# Mutating a nanobody against collagen alpha-1(XX)

The target is a fibronectin type-III domain of human collagen alpha-1(XX).

Target sequence: PRHLGFSDVSHDAARVFWEGAPRPVRLVRVTYVSSEGGHSGQTEAPGNATSATLGPLSSSTTYTVRVTCLYPGGGSSTLTGRVTTKKA

Starting nanobody, numbered sequentially along the chain: QVQLVETGGGLVQAGGSLRLSCAASGRSIRDYRMAWFRQAPGTEREFVALILLGGATLYADSVKGRFVISRDNDKNMAYLQMNSLKSEDTAIYYCGALRVTDGYYVINRDTMDYWGQGTQVTVSS

Folding the sequences together gives this model.
Amino acid sequence: PRHLGFSDVSHDAARVFWEGAPRPVRLVRVTYVSSEGGHSGQTEAPGNATSATLGPLSSSTTYTVRVTCLYPGGGSSTLTGRVTTKKA
Amino acid sequence: QVQLVETGGGLVQAGGSLRLSCAASGRSIRDYRMAWFRQAPGTEREFVALILLGGATLYADSVKGRFVISRDNDKNMAYLQMNSLKSEDTAIYYCGALRVTDGYYVINRDTMDYWGQGTQVTVSS
Repeated sequence: PRHLGFSDVSHDAARVFWEGAPRPVRLVRVTYVSSEGGHSGQTEAPGNATSATLGPLSSSTTYTVRVTCLYPGGGSSTLTGRVTTKKA
Repeated sequence: QVQLVETGGGLVQAGGSLRLSCAASGRSIRDYRMAWFRQAPGTEREFVALILLGGATLYADSVKGRFVISRDNDKNMAYLQMNSLKSEDTAIYYCGALRVTDGYYVINRDTMDYWGQGTQVTVSS
């Protein structure tokens, strides 16, 4: 993907969305890791998806989020962003 | 710089429909993500819908399945078709534009580059 966006950020969740993949995507992998390193997760979405919901997340916590598009025939591309949840 | 003007607001009965238009000038919206937000009295401006550069859309859960955002880059317009309106949809609706430069971004009331002046939508029961 070329661009990574976040919306609907709350104290325990965020929506991540992406755009600009250069070709059809087979599968999207989304990973997130808290800045202190103690909380992480992964989810997958179908290749035609453009968003995913992250949660449950810790409040007042910054997460590094990576979105990886996996392409037919091999190859991948990854974008990284950061999002901070609201306080509870 | 971009100027945005919303039109199409008004009074409508619950269950009815309205179509809002957002006319942009100054620059082409081809390089902008377009969004609609709304604000009811005593509340903060909240996200309603977003249309990305490639045409993919995102919606707040409260409007999903009832509202449709669209854009016409040739006419420099964005639209919000609002169906099955409810009294809780009563608000001032604002069009917003966000140019993305690099990396990542967050969509909220503080991050849009340009706002329109708003159009009132009132849904009577």

All structures and binding effects here are computed by a model, not measured.

## Y to F at position 105

For Y to F at position 105, predicted binding is lower than for the starting design, our current lead. This CDR3 residue keeps its backbone hydrogen bonds to target L4 and F6, but without a hydroxyl it loses its bond to target E19. Binder R33 also loses its salt bridge to E19, so the hydroxyl may help organize this polar patch.

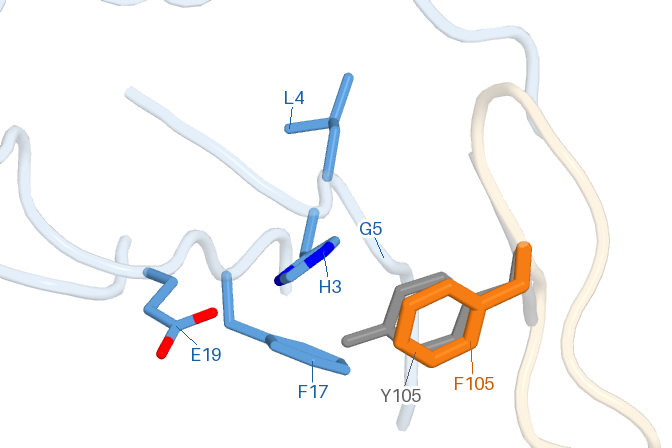
Y to F at position 105 near target H3, L4, G5, F17 and E19, with the old side chain gray, the new one orange and the target blue. Each close-up shows one of several predicted models, with close polar atoms joined by dashes; the discussion ignores those that don't recur across predictions.

## R to E at position 33

R to E at position 33, compared with the current lead, is predicted to reduce affinity sharply. The CDR1 arginine forms a salt bridge with target E19, whereas the mutant has no reliable docked structure. Two negative charges facing each other are a likely cause.

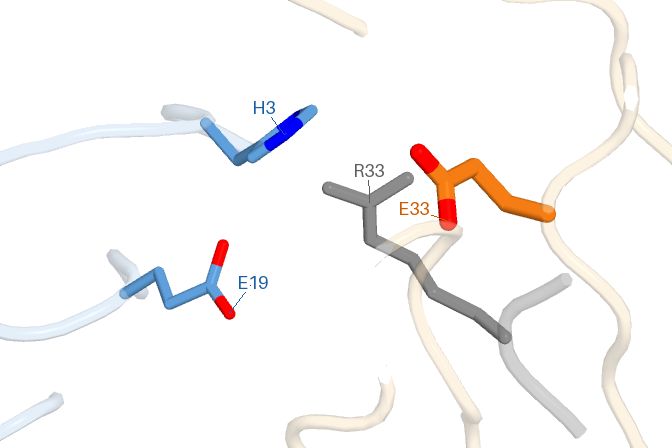
R to E at position 33, with target H3 and E19.

## L to G at position 50

Introducing L to G at position 50 decreases predicted affinity. The CDR2 leucine rests against target F17, while glycine makes no lasting contact. That probably leaves part of the greasy ring uncovered.

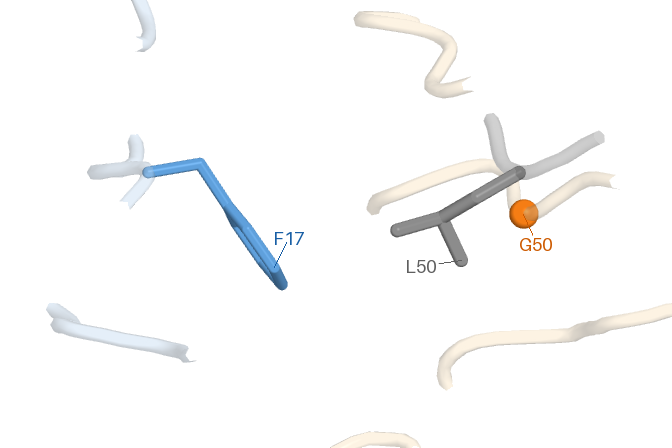
L to G at position 50, with target F17.

## A to G at position 56

If A to G is applied at position 56, binding is expected to stay about flat. The CDR2 alanine's contact with target T50 disappears, so its methyl group seems to contribute little. We keep alanine.

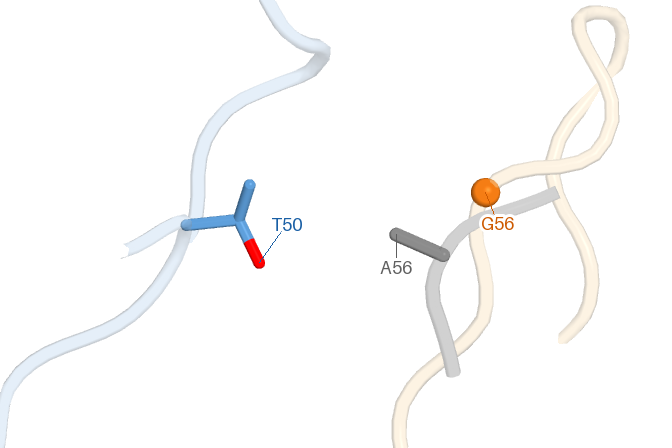
A to G at position 56, with target T50.

## Y to L at position 105

For Y to L at position 105, modelled binding is lower. The backbone bonds survive, but the packing against target L4, G5 and F17 goes, as does the bond to E19. Leucine apparently cannot replace a flat ring with a polar tip. Binder K64 also ends up near the like charge of target R15.

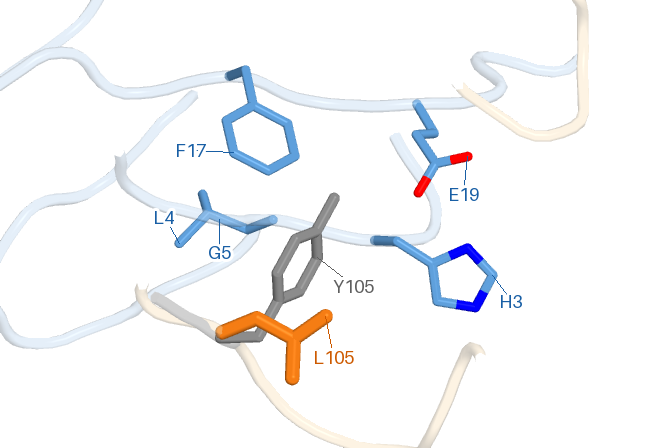
Y to L at position 105, with target H3, L4, G5, F17 and E19.

## Y to D at position 104

Y to D at position 104 is predicted to enhance affinity. The CDR3 tyrosine lies against target L4, F6, G81 and R82. Aspartate touches G81 and hydrogen bonds to the R82 backbone, suggesting that a short polar group serves better here than broad packing. Elsewhere, binder G54 gains a backbone bond to target E19, and binder R33 loses its salt bridge. This mutant becomes the current lead.

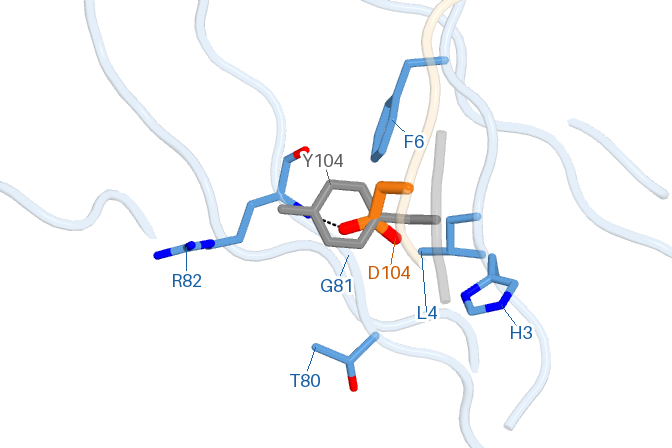
Y to D at position 104, with target L4, F6, G81 and R82.

## L to M at position 58

Introducing L to M at position 58 greatly decreases predicted affinity. In CDR2, methionine keeps leucine's contacts with target R15 and F17 and adds S51, while binder A56 loses touch with target T50. These changes hardly explain so large a drop, though the branched leucine may simply fit better.

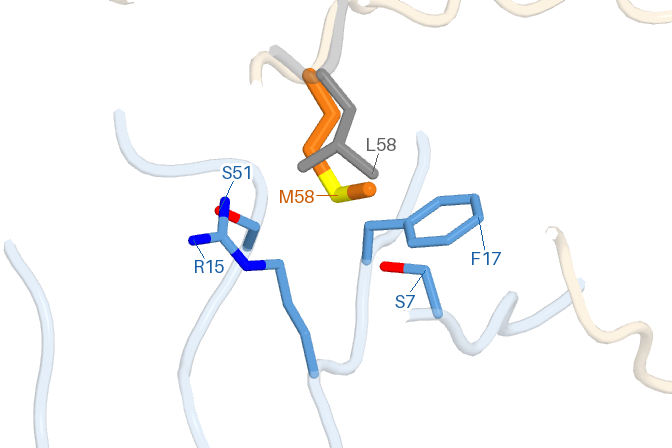
L to M at position 58, with target R15, F17 and S51.

## G to Q at position 103

If G to Q is applied at position 103, binding is expected to go down. In the current lead, this CDR3 glycine makes a backbone hydrogen bond to target H3, which glutamine only grazes. The loop may need glycine's flexibility to make that bond.

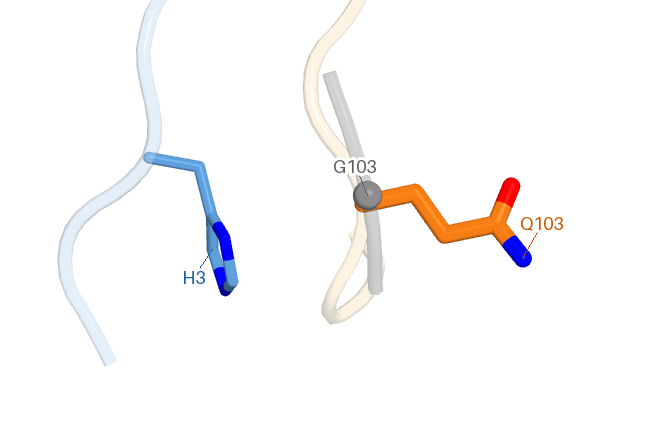
G to Q at position 103, with target H3.

## A to K at position 56

For A to K at position 56, predicted binding is much lower. Lysine still touches target T50, but binder L53 and Y59 lose their backbone hydrogen bonds to target E19 and R15, respectively. A long, charged side chain seems to unseat CDR2.

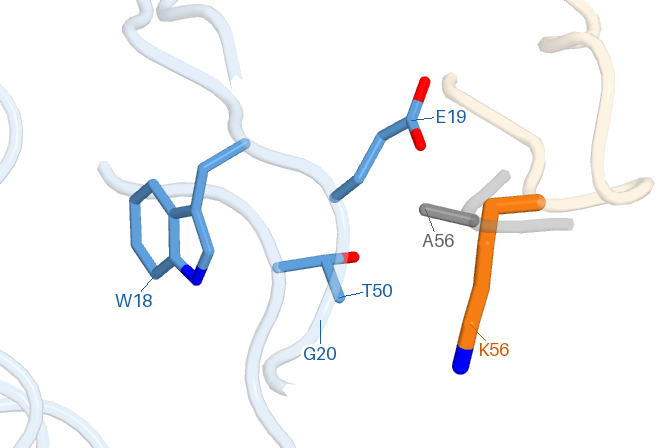
A to K at position 56, with target E19, G20 and T50.

## A to R at position 56

A to R at position 56 is predicted to reduce affinity severely. Arginine leaves target T50 for E19 and G20, and binder L53, G54 and Y59 all lose their backbone bonds to the target. With glycine tolerated and both long residues costly, this position appears to have little room.

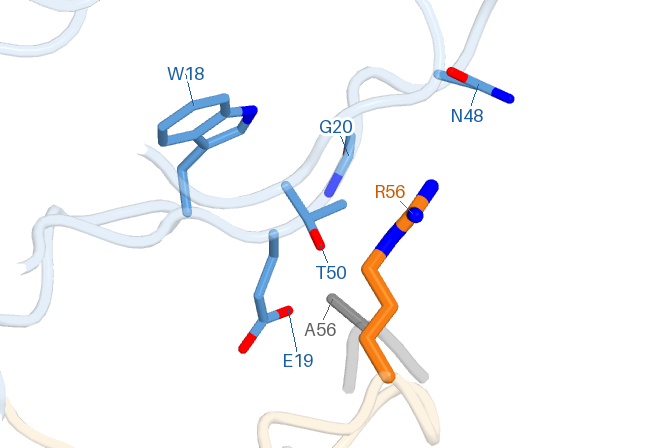
A to R at position 56, with target E19, G20 and T50.

## L to F at position 52

Introducing L to F at position 52 causes a large fall in predicted affinity. The CDR2 leucine sits against target F17 and E19, but with phenylalanine the model finds no convincing complex. The ring may be too bulky for the space.

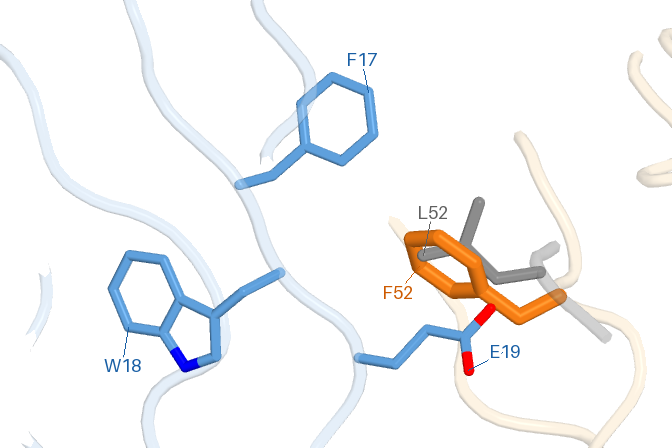
L to F at position 52, with target F17, W18 and E19.

## Y to V at position 105

If Y to V is applied at position 105, modelled binding goes down. Valine retains the backbone bonds but loses the packing on target L4, G5 and F17. New contacts from binder R33 to target H3 and F17 do not compensate. Tyrosine's reach and hydroxyl both seem useful here.

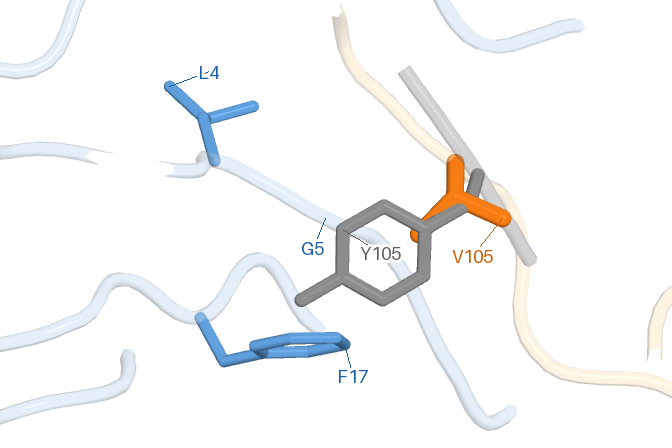
Y to V at position 105, with target L4, G5 and F17.

## L to Y at position 53

For L to Y at position 53, predicted binding is lower. This CDR2 residue keeps its backbone bond to target E19, and the ring adds packing against E19 and P1. The contacts do not explain the loss.

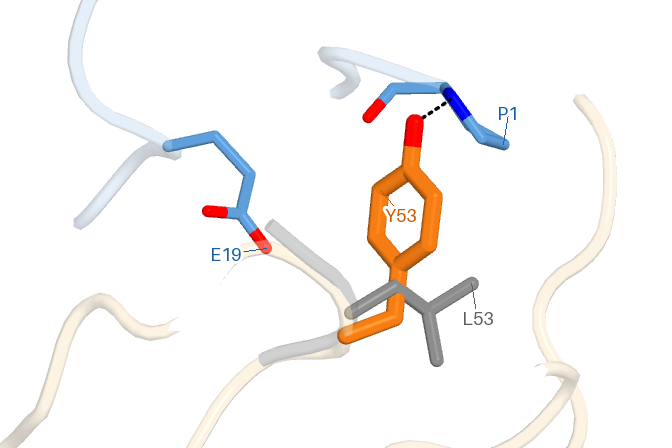
L to Y at position 53, with target P1 and E19.

## I to T at position 107

I to T at position 107 is predicted to reduce affinity drastically. The CDR3 isoleucine pairs its backbone with target F6 and leans on F17, whereas the mutant cannot be placed reliably. Threonine is also branched, but is smaller and polar, so hydrophobic bulk probably matters.

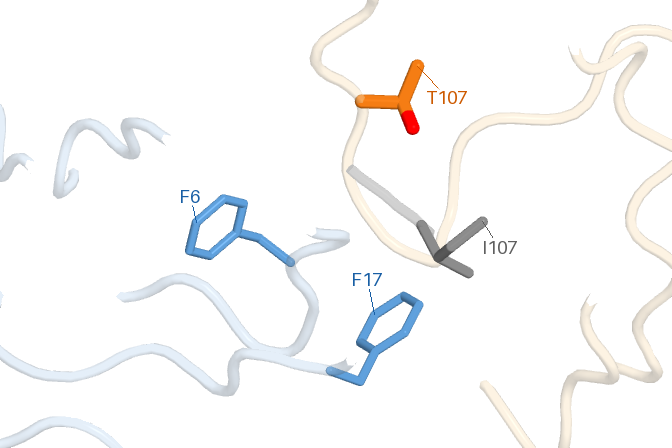
I to T at position 107, laid onto the earlier design's pose, with target F6 and F17.

## V to Y at position 106

Introducing V to Y at position 106 increases predicted affinity. The CDR3 valine touches only target F6. Tyrosine also reaches V9 and V83 and hydrogen bonds to the T84 backbone. Its ring plausibly covers hydrophobic surface while its hydroxyl finds a polar partner. This mutant, which also carries D104, becomes the current lead.

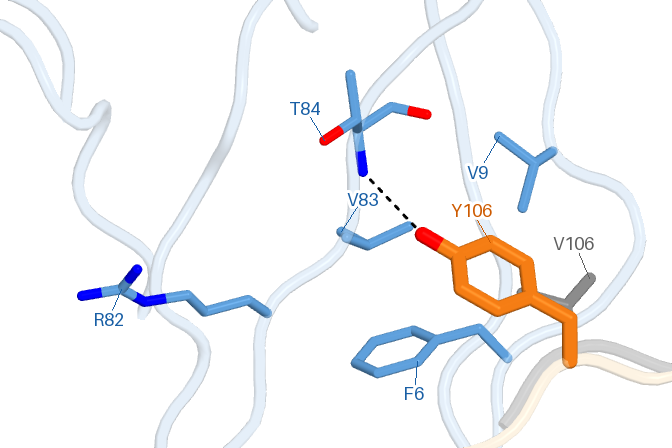
V to Y at position 106, with target F6, V9, V83 and T84.

## L to M at position 58, alongside Y106

If L to M is applied at position 58 of this lead, predicted binding again drops steeply. Methionine contacts target R15, F17 and S51 as before, but binder A56 loses no contact this time. That earlier loss is therefore unlikely to be the cause, which remains unclear.

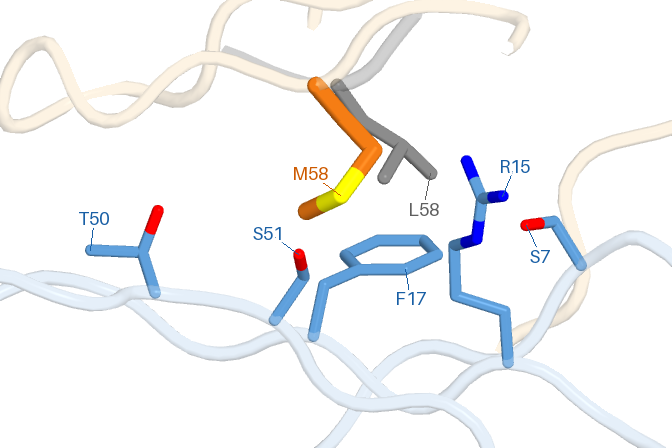
L to M at position 58, with target R15, F17 and S51.

## R to W at position 33

For R to W at position 33, modelled binding is far lower. Arginine has no steady contact in this lead, while tryptophan touches target H3 and F17 and hydrogen bonds to E19. However, binder G103 loses its bond to H3, and binder Y105 its packing on target L4 and G5. The large ring seems to gain contacts by displacing CDR3.

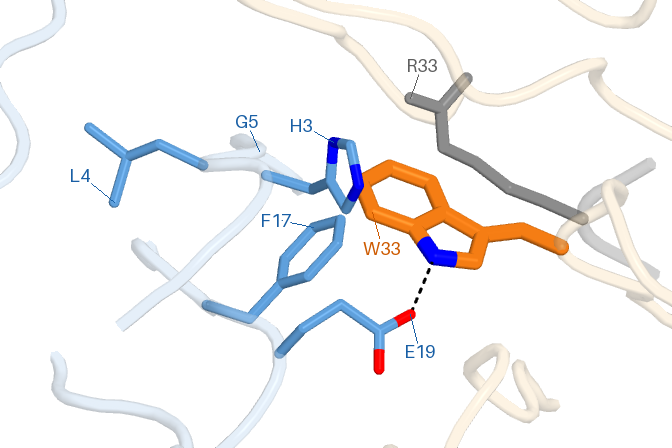
R to W at position 33, with target H3, L4, G5, F17 and E19.

## L to G at position 52

L to G at position 52 is predicted to enhance affinity. Glycine gives up leucine's packing on target F17 and only brushes E19. Binder R33 regains its salt bridge with E19 and binder A56 reaches F17, although binder G54 and Y59 lose backbone bonds and Y105 leaves F17. Together with the phenylalanine result, this suggests a crowded spot where removing bulk lets neighbors settle. The mutant becomes the current lead.

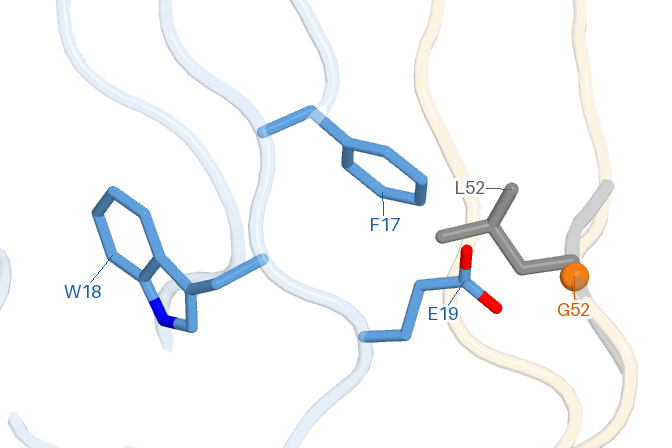
L to G at position 52, with target F17, W18 and E19.

## D to Y at position 104

Introducing D to Y at position 104 decreases predicted affinity. The restored tyrosine adds packing on target L4 and R82 but lacks aspartate's bond to the R82 backbone. Binder L53 and G103 also lose backbone bonds, despite some gains elsewhere. Aspartate is thus favored in both backgrounds, and we keep it.

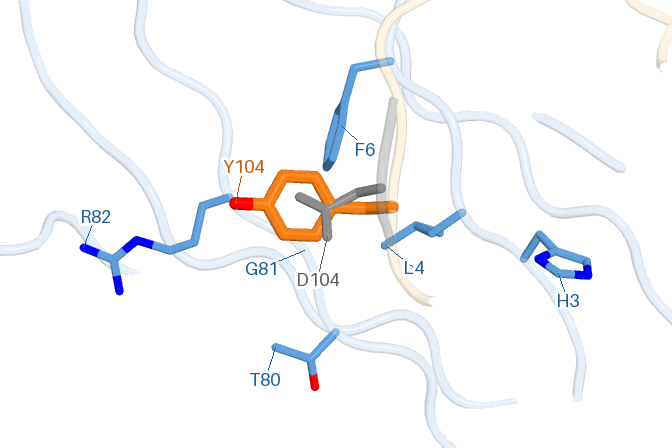
D to Y at position 104, with target L4, F6, G81 and R82.

## The final design

The best design combines Y to D at position 104, V to Y at position 106 and L to G at position 52. It is predicted to bind far better than the starting nanobody, with a confidently modelled interface.

Final sequence: QVQLVETGGGLVQAGGSLRLSCAASGRSIRDYRMAWFRQAPGTEREFVALIGLGGATLYADSVKGRFVISRDNDKNMAYLQMNSLKSEDTAIYYCGALRVTDGDYYINRDTMDYWGQGTQVTVSS

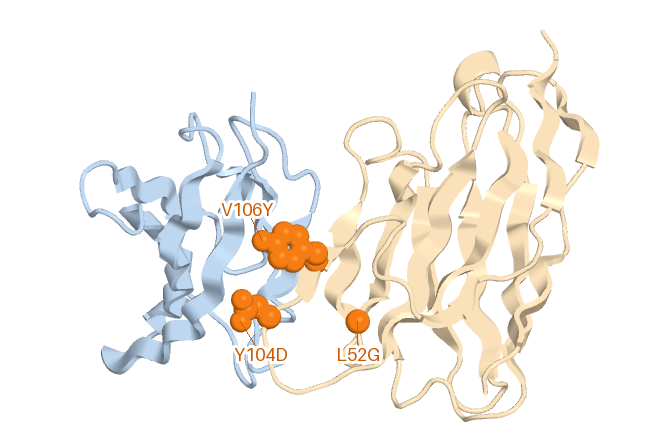
The final complex, with the target pale blue, the binder pale orange and the mutated side chains as orange spheres.

## What this target wants from a binder

The predictions favor a CDR3 whose backbone pairs with target L4 and F6 through Y105 and I107. They prefer tyrosine at 105 and a hydrophobic side chain at 107. Around these, they favor a flexible glycine at 103, aspartate at 104 to bond with the target R82 backbone, and tyrosine at 106 to reach target V9, V83 and T84.

Around target F17 and E19, they favor leucines at binder positions 50 and 58 to cover the ring, arginine at 33 to pair with the acid, and small residues at 52 and 56.

They disfavor an acid or a large ring at 33, added bulk at 52 or 53, long positive side chains at 56, methionine at 58 and threonine at 107. Extra contacts alone are a poor guide, since several mutants touch more of the target yet are predicted to bind less well.